# Side-chain substitutions in a minibinder against a DUF1905 domain-containing protein

How can a small helical protein cover a surface that mixes aromatic rings with charged groups? This site on a DUF1905 domain-containing protein presents tryptophan and phenylalanine on its strands, with lysine and aspartate in the loops. Nonpolar rings tend to favor burial, whereas charges need water or a polar partner.

Target sequence: MEWVVDGEIIEWRGPAPFFFVAMSEADSAELKEEARSLIYWGQVPVQVALGRTEFRTALFPKDGRYLVPLKDAVRKAEGVGEGDHVTVTLRPAVKS

Starting minibinder, 84 residues: GEEERMRALLREAKGKARKLKLAPMSLEEFGGYLYVLRDEAADAIREAASSEEGRRVAERLIRELKRELREVSRERIEEDARNQ

All structures and binding effects described here are computed predictions, not laboratory measurements. Each candidate is made from the running best, initially the starting design, and compared with it. Target residues are identified as such, and all others belong to the binder.

1. If Met25→Phe/Tyr33→Gln is engineered into this binder, the target is predicted to find it a far looser partner. Met25, in a loop, rests against target Trp12, while Tyr33 in helix 2 meets target Trp12, Phe18 and Phe60. The candidate cannot be placed reliably on the target. Losing the tyrosine ring is a plausible cause, but the two substitutions are not separated.

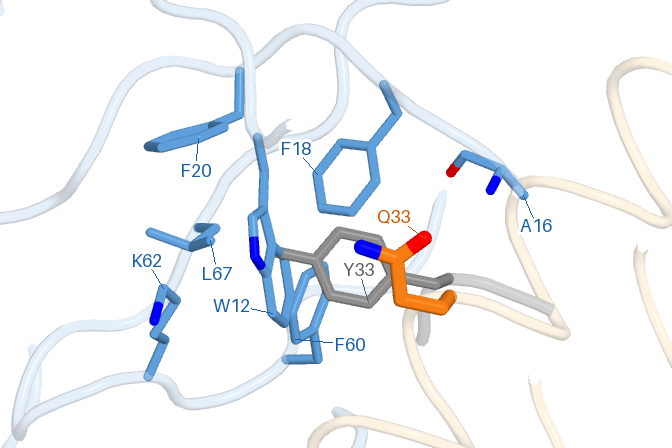
Tyr33→Gln is shown near target Trp12, Phe18 and Phe60, with the old side chain gray, the new one orange and target residues blue. The close-ups each come from a single predicted structure, whose polar contacts are dashed; the description keeps to bonds found in a majority of the models.

2. If we introduce Met25→Asn/Glu29→Lys, we can expect much looser binding. Glu29 in helix 2 forms a salt bridge with target Lys62, although it also lies near target Asp63. No dependable bound structure emerges. Lysine may repel the former salt-bridge partner, and polar asparagine may cover target Trp12 poorly.

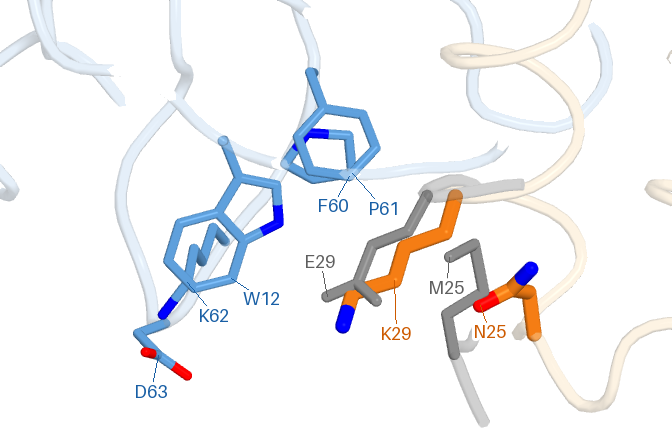
Met25→Asn/Glu29→Lys is shown with target Trp12, Lys62 and Asp63.

3. Glu29→Phe appears strongly detrimental to predicted binding. A bulky, neutral ring cannot keep the salt bridge to target Lys62, and the binder's placement becomes uncertain. This single substitution shows that position 29 is sensitive, though either lost charge or added bulk could be responsible.

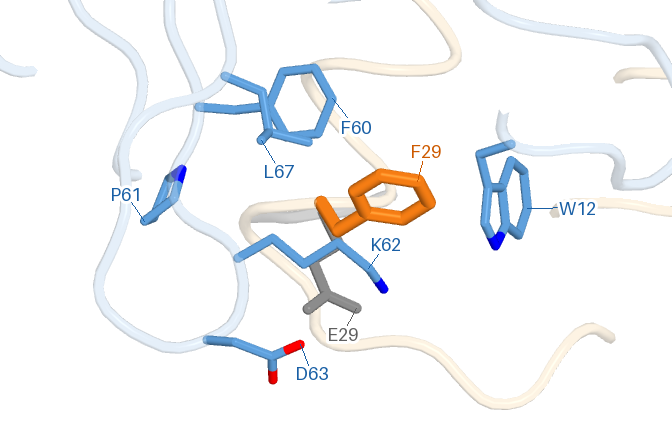
Glu29→Phe is laid onto the earlier design's pose beside target Phe60, Lys62 and Asp63.

4. Once Gly32→Met/Tyr33→Leu is in place, the binder is modelled to hold the target far more loosely. Gly32 in helix 2 only grazes target Gln43 and Phe60. There is no trustworthy new arrangement to inspect, but methionine may need more room than exists there, and leucine may be a poor stand-in for a flat ring.

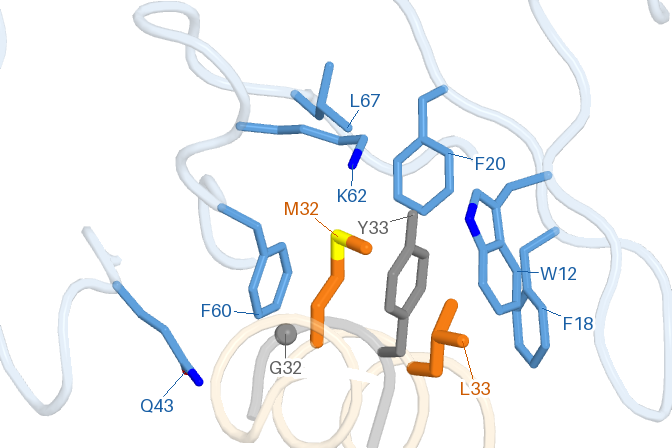
Gly32→Met/Tyr33→Leu is shown with target Trp12, Phe18, Gln43 and Phe60.

5. With Leu20→Ile/Tyr33→Gln built in, the target is expected to find the binder a much looser partner. Leu20 in helix 1 touches target Trp12, Pro15 and Phe18, of which isoleucine keeps only the proline. Gln33 retains target Trp12 and hydrogen-bonds to the backbone of target Ala16, but leaves target Phe18 and Phe60. Leu37 also loses target Phe18. The new hydrogen bond seemingly cannot repay so much lost packing.

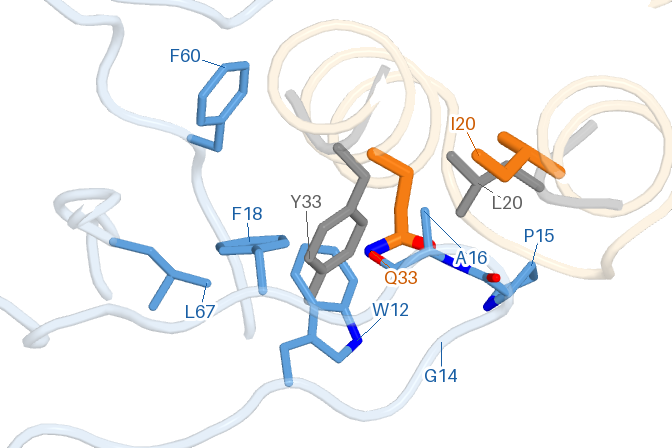
Leu20→Ile/Tyr33→Gln is shown with target Trp12, Pro15, Ala16, Phe18 and Phe60.

6. If we introduce Lys16→Ile, the prediction is tighter binding. Lys16 in helix 1 contacts target Ala16, and isoleucine reaches target Pro15 as well. Elsewhere, Tyr33 gains a hydrogen bond to target Lys62 as Glu29 loses its salt bridge. A nonpolar side chain probably suits this nonpolar stretch of target loop better than a charged one. This candidate becomes the running best.

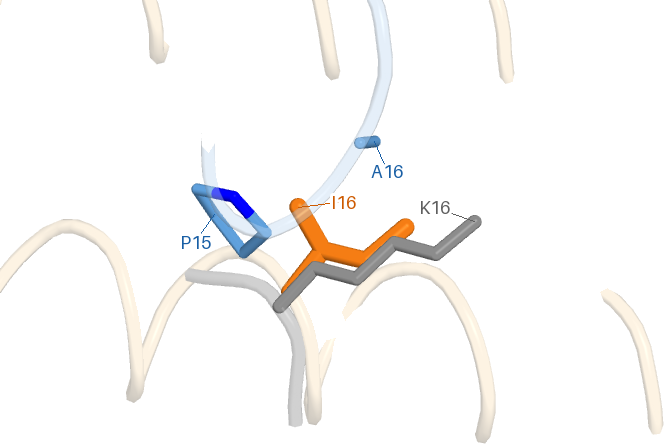
Lys16→Ile is shown beside target Pro15 and Ala16.

7. Met25→Ile appears essentially inconsequential for computed binding. The shorter isoleucine only brushes target Trp12, which methionine lay against, while Leu20 picks up target Phe18. These changes may cancel, or the methionine contact may matter little. The running best keeps Met25.

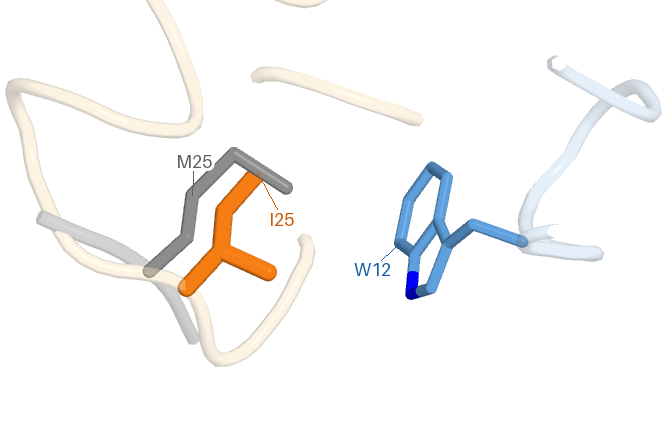
Met25→Ile is shown beside target Trp12.

8. Once Gly32→Ala/Val36→Ile is made, the binder is predicted to bind far more loosely. Ala32 now presses on target Phe60, and Ile36, also in helix 2, adds target Phe20 to valine's contacts with target Phe18 and Pro69. However, Leu20 loses target Trp12, and Tyr33 loses both target Phe20 and its hydrogen bond to target Lys62. Added bulk may improve local packing while pushing neighbors out of place.

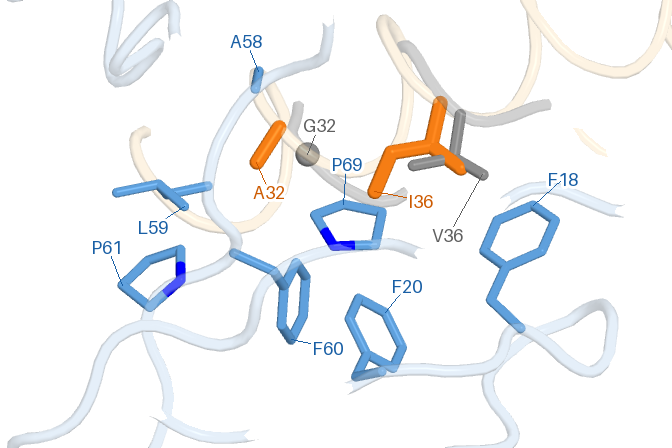
Gly32→Ala/Val36→Ile is shown with target Phe18, Phe20, Phe60 and Pro69.

9. If Leu20→Tyr/Glu40→Phe is engineered in, the target is modelled to find the binder a far looser partner. Leu20 lies against target Trp12 and Pro15. Glu40 in helix 2 contacts target Lys71 and hydrogen-bonds to the backbone of target Asp72. No convincing complex results. A phenylalanine side chain cannot make that bond and tyrosine may crowd its site, so either could contribute.

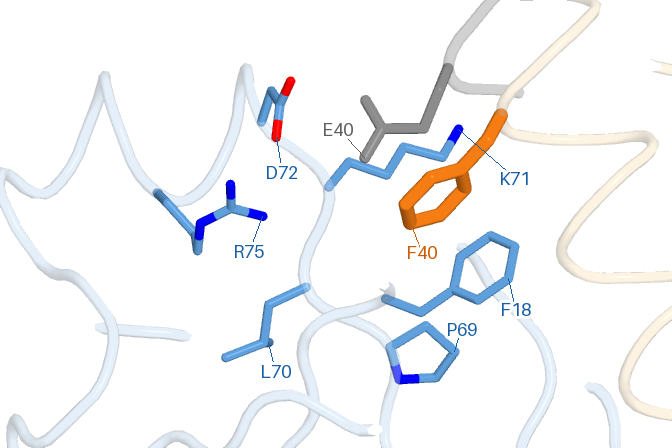
Glu40→Phe is shown with target Lys71, Asp72 and Arg75.

10. If we introduce Leu20→Phe alone, we see much looser binding in the prediction. The ring keeps target Trp12 and Pro15 and adds target Phe18. Meanwhile, Ile16 loses target Pro15, Tyr33 loses its hydrogen bond to target Lys62, and Glu29 trades packing against that lysine for a salt bridge. A ring at position 20 seems to unsettle the surrounding interface.

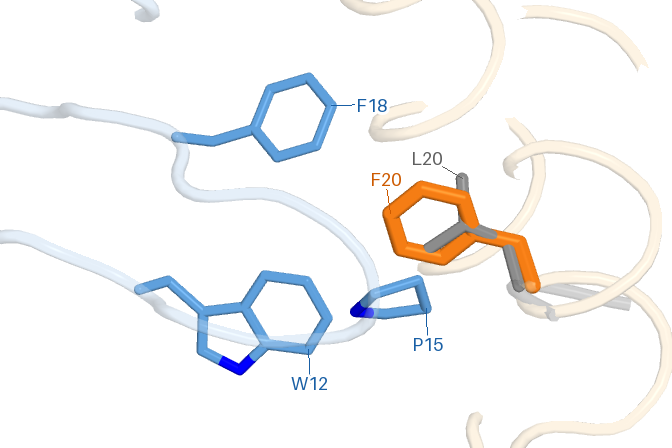
Leu20→Phe is shown with target Trp12, Pro15 and Phe18.

11. Leu20→Ile/Ala42→Glu appears beneficial to predicted binding. Ile20 keeps target Pro15 but gives up target Trp12, while position 42 in helix 2 has no lasting target contact before or after. Val36 gains target Phe20, and Ile16 loses target Pro15. These contacts do not clearly explain the gain, and neither substitution can be credited alone. Both enter the running best, which suggests that Tyr33→Gln was the main liability in candidate 5.

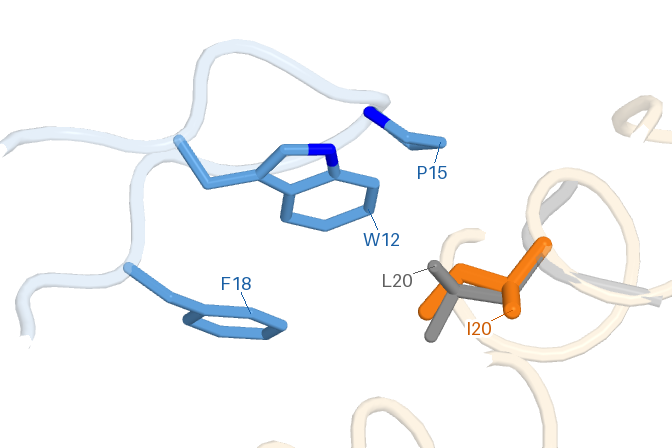
Leu20→Ile is shown with target Trp12, Pro15 and Phe18.

12. Once Leu22→Arg/Ala23→Leu is in place, the binder is expected to bind the target more tightly. Ala23, in the loop after helix 1, makes no consistent contact, whereas leucine reaches target Trp12 and Pro15. Position 22 in helix 1 stays off the target in both forms. The new nonpolar packing is the likelier explanation, although an indirect effect of arginine remains possible. Both are carried into the running best.

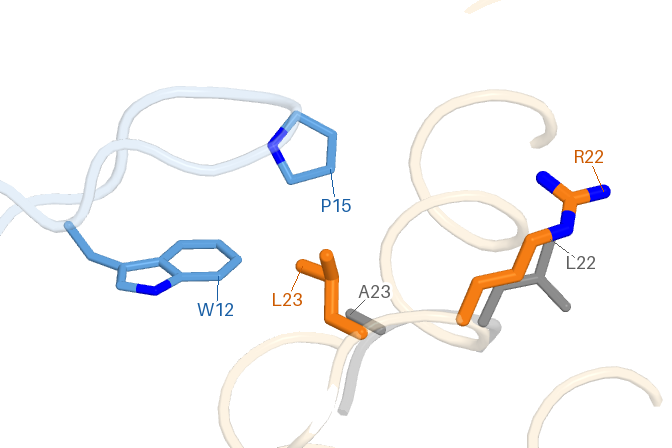
Leu22→Arg/Ala23→Leu is shown with target Trp12 and Pro15.

13. With Glu28→Ile/Gly32→Ser built in, the target is predicted to find the binder a much looser partner. Glu28 in helix 2 touches target Gly42 and Pro61, and isoleucine keeps only the latter. Ser32 settles against target Phe60, while Glu29's packing and Tyr33's hydrogen bond with target Lys62 both disappear. As in candidate 8, a side chain at position 32 may shift the helix, but its effect is not isolated.

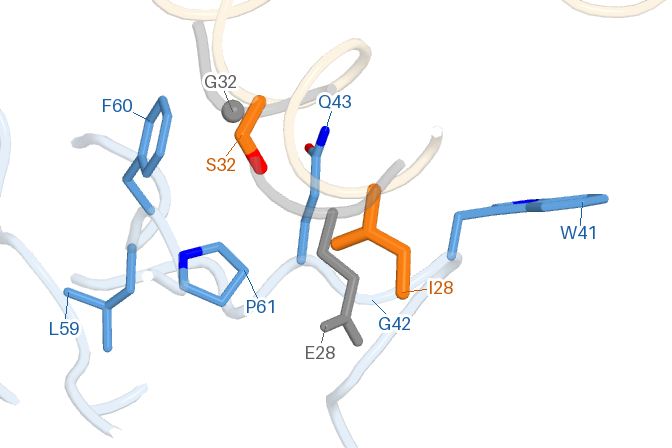
Glu28→Ile/Gly32→Ser is shown with target Gly42, Gln43, Phe60 and Pro61.

14. If we introduce Glu28→Ala/Tyr33→Arg, we can expect far looser binding. Ala28 keeps target Pro61 but loses target Gly42. Tyr33 contacts target Trp12, Phe18, Phe20 and Phe60 and hydrogen-bonds to target Lys62, whereas arginine retains only the tryptophan. Ile20, Leu23 and Leu37 also lose contacts with target rings. A flexible, charged side chain probably fits this aromatic cluster poorly, though Ala28 may share the blame.

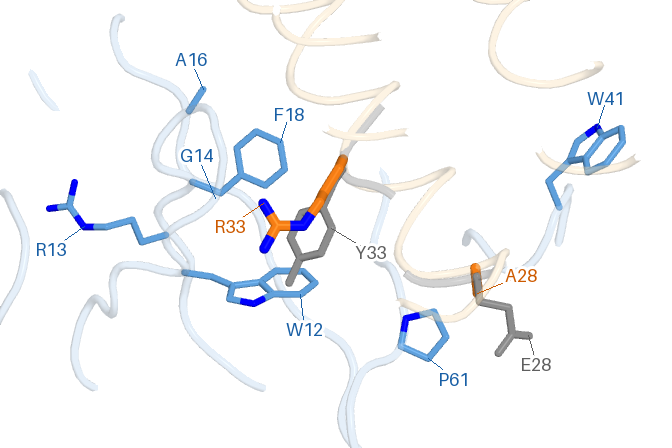
Glu28→Ala/Tyr33→Arg is shown with target Trp12, Phe18 and Pro61.

15. Lys19→Leu/Leu37→Asp appears severely detrimental to modelled binding. Lys19 in helix 1 leans on target Pro15, and Leu37 in helix 2 covers target Phe18. The candidate finds no well-defined position on the target. Placing a carboxylate against a nonpolar ring is likely costly, but replacing the lysine could also matter.

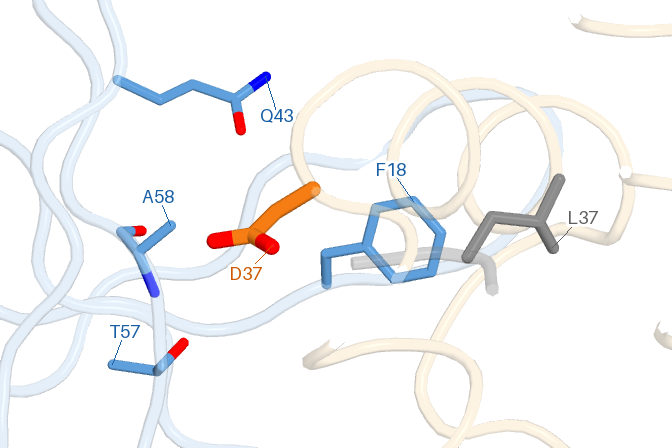
Leu37→Asp is laid onto the earlier design's pose, with target Phe18, Gln43, Thr57 and Ala58.

16. Once Ile16→Leu is made, the binder is predicted to bind about as before. Isoleucine touches target Ala16, and leucine adds target Pro15 without clear benefit. This suggests that the gain in candidate 6 owes more to replacing lysine with a nonpolar residue than to that particular contact. The running best keeps Ile16.

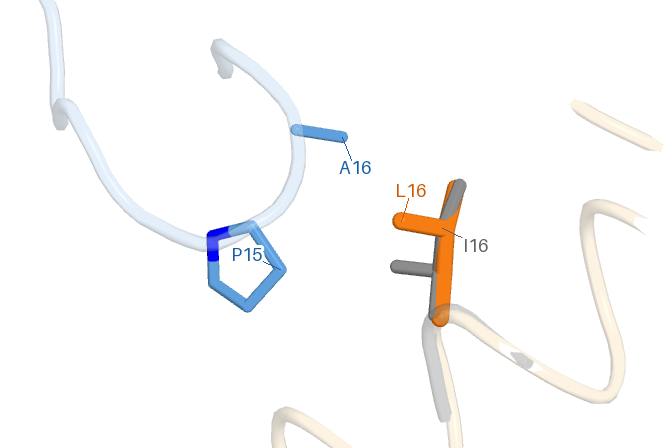
Ile16→Leu is shown beside target Pro15 and Ala16.

The best design overall is candidate 12, which carries Lys16→Ile/Leu20→Ile/Leu22→Arg/Ala23→Leu/Ala42→Glu. Its predicted binding ranks far above that of the start, and its interface is modelled with confidence.

Final sequence: GEEERMRALLREAKGIARKIKRLPMSLEEFGGYLYVLRDEAEDAIREAASSEEGRRVAERLIRELKRELREVSRERIEEDARNQ

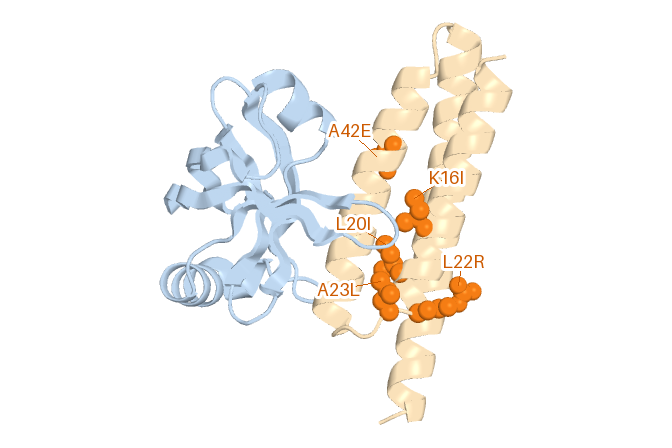
The whole final complex is shown with the target pale blue, the binder pale orange and the side chains that differ from the start as orange spheres.

For this target, the predictions favor an interface centered on helix 2. Tyr33 sits among target Trp12, Phe18, Phe20 and Phe60 and hydrogen-bonds to target Lys62, with nonpolar Val36 and Leu37 alongside. They also favor medium-sized aliphatic side chains over target Trp12, Pro15 and Ala16: isoleucine or leucine at 16, isoleucine at 20 and leucine at 23.

Around this core, the best design keeps acidic residues. Glu28 and Glu29 lie by target Pro61 and Lys62, and Glu40 bonds to the backbone of target Asp72. Asp39 and Asp43 form salt bridges with target Lys71, although no candidate tests them.

The predictions disfavor rings at position 20 and the loss of glutamate at 29. On the evidence of paired substitutions only, they also argue against replacing Tyr33, enlarging Gly32 or putting an acid at 37. An added contact is most promising when it leaves the neighboring ones intact.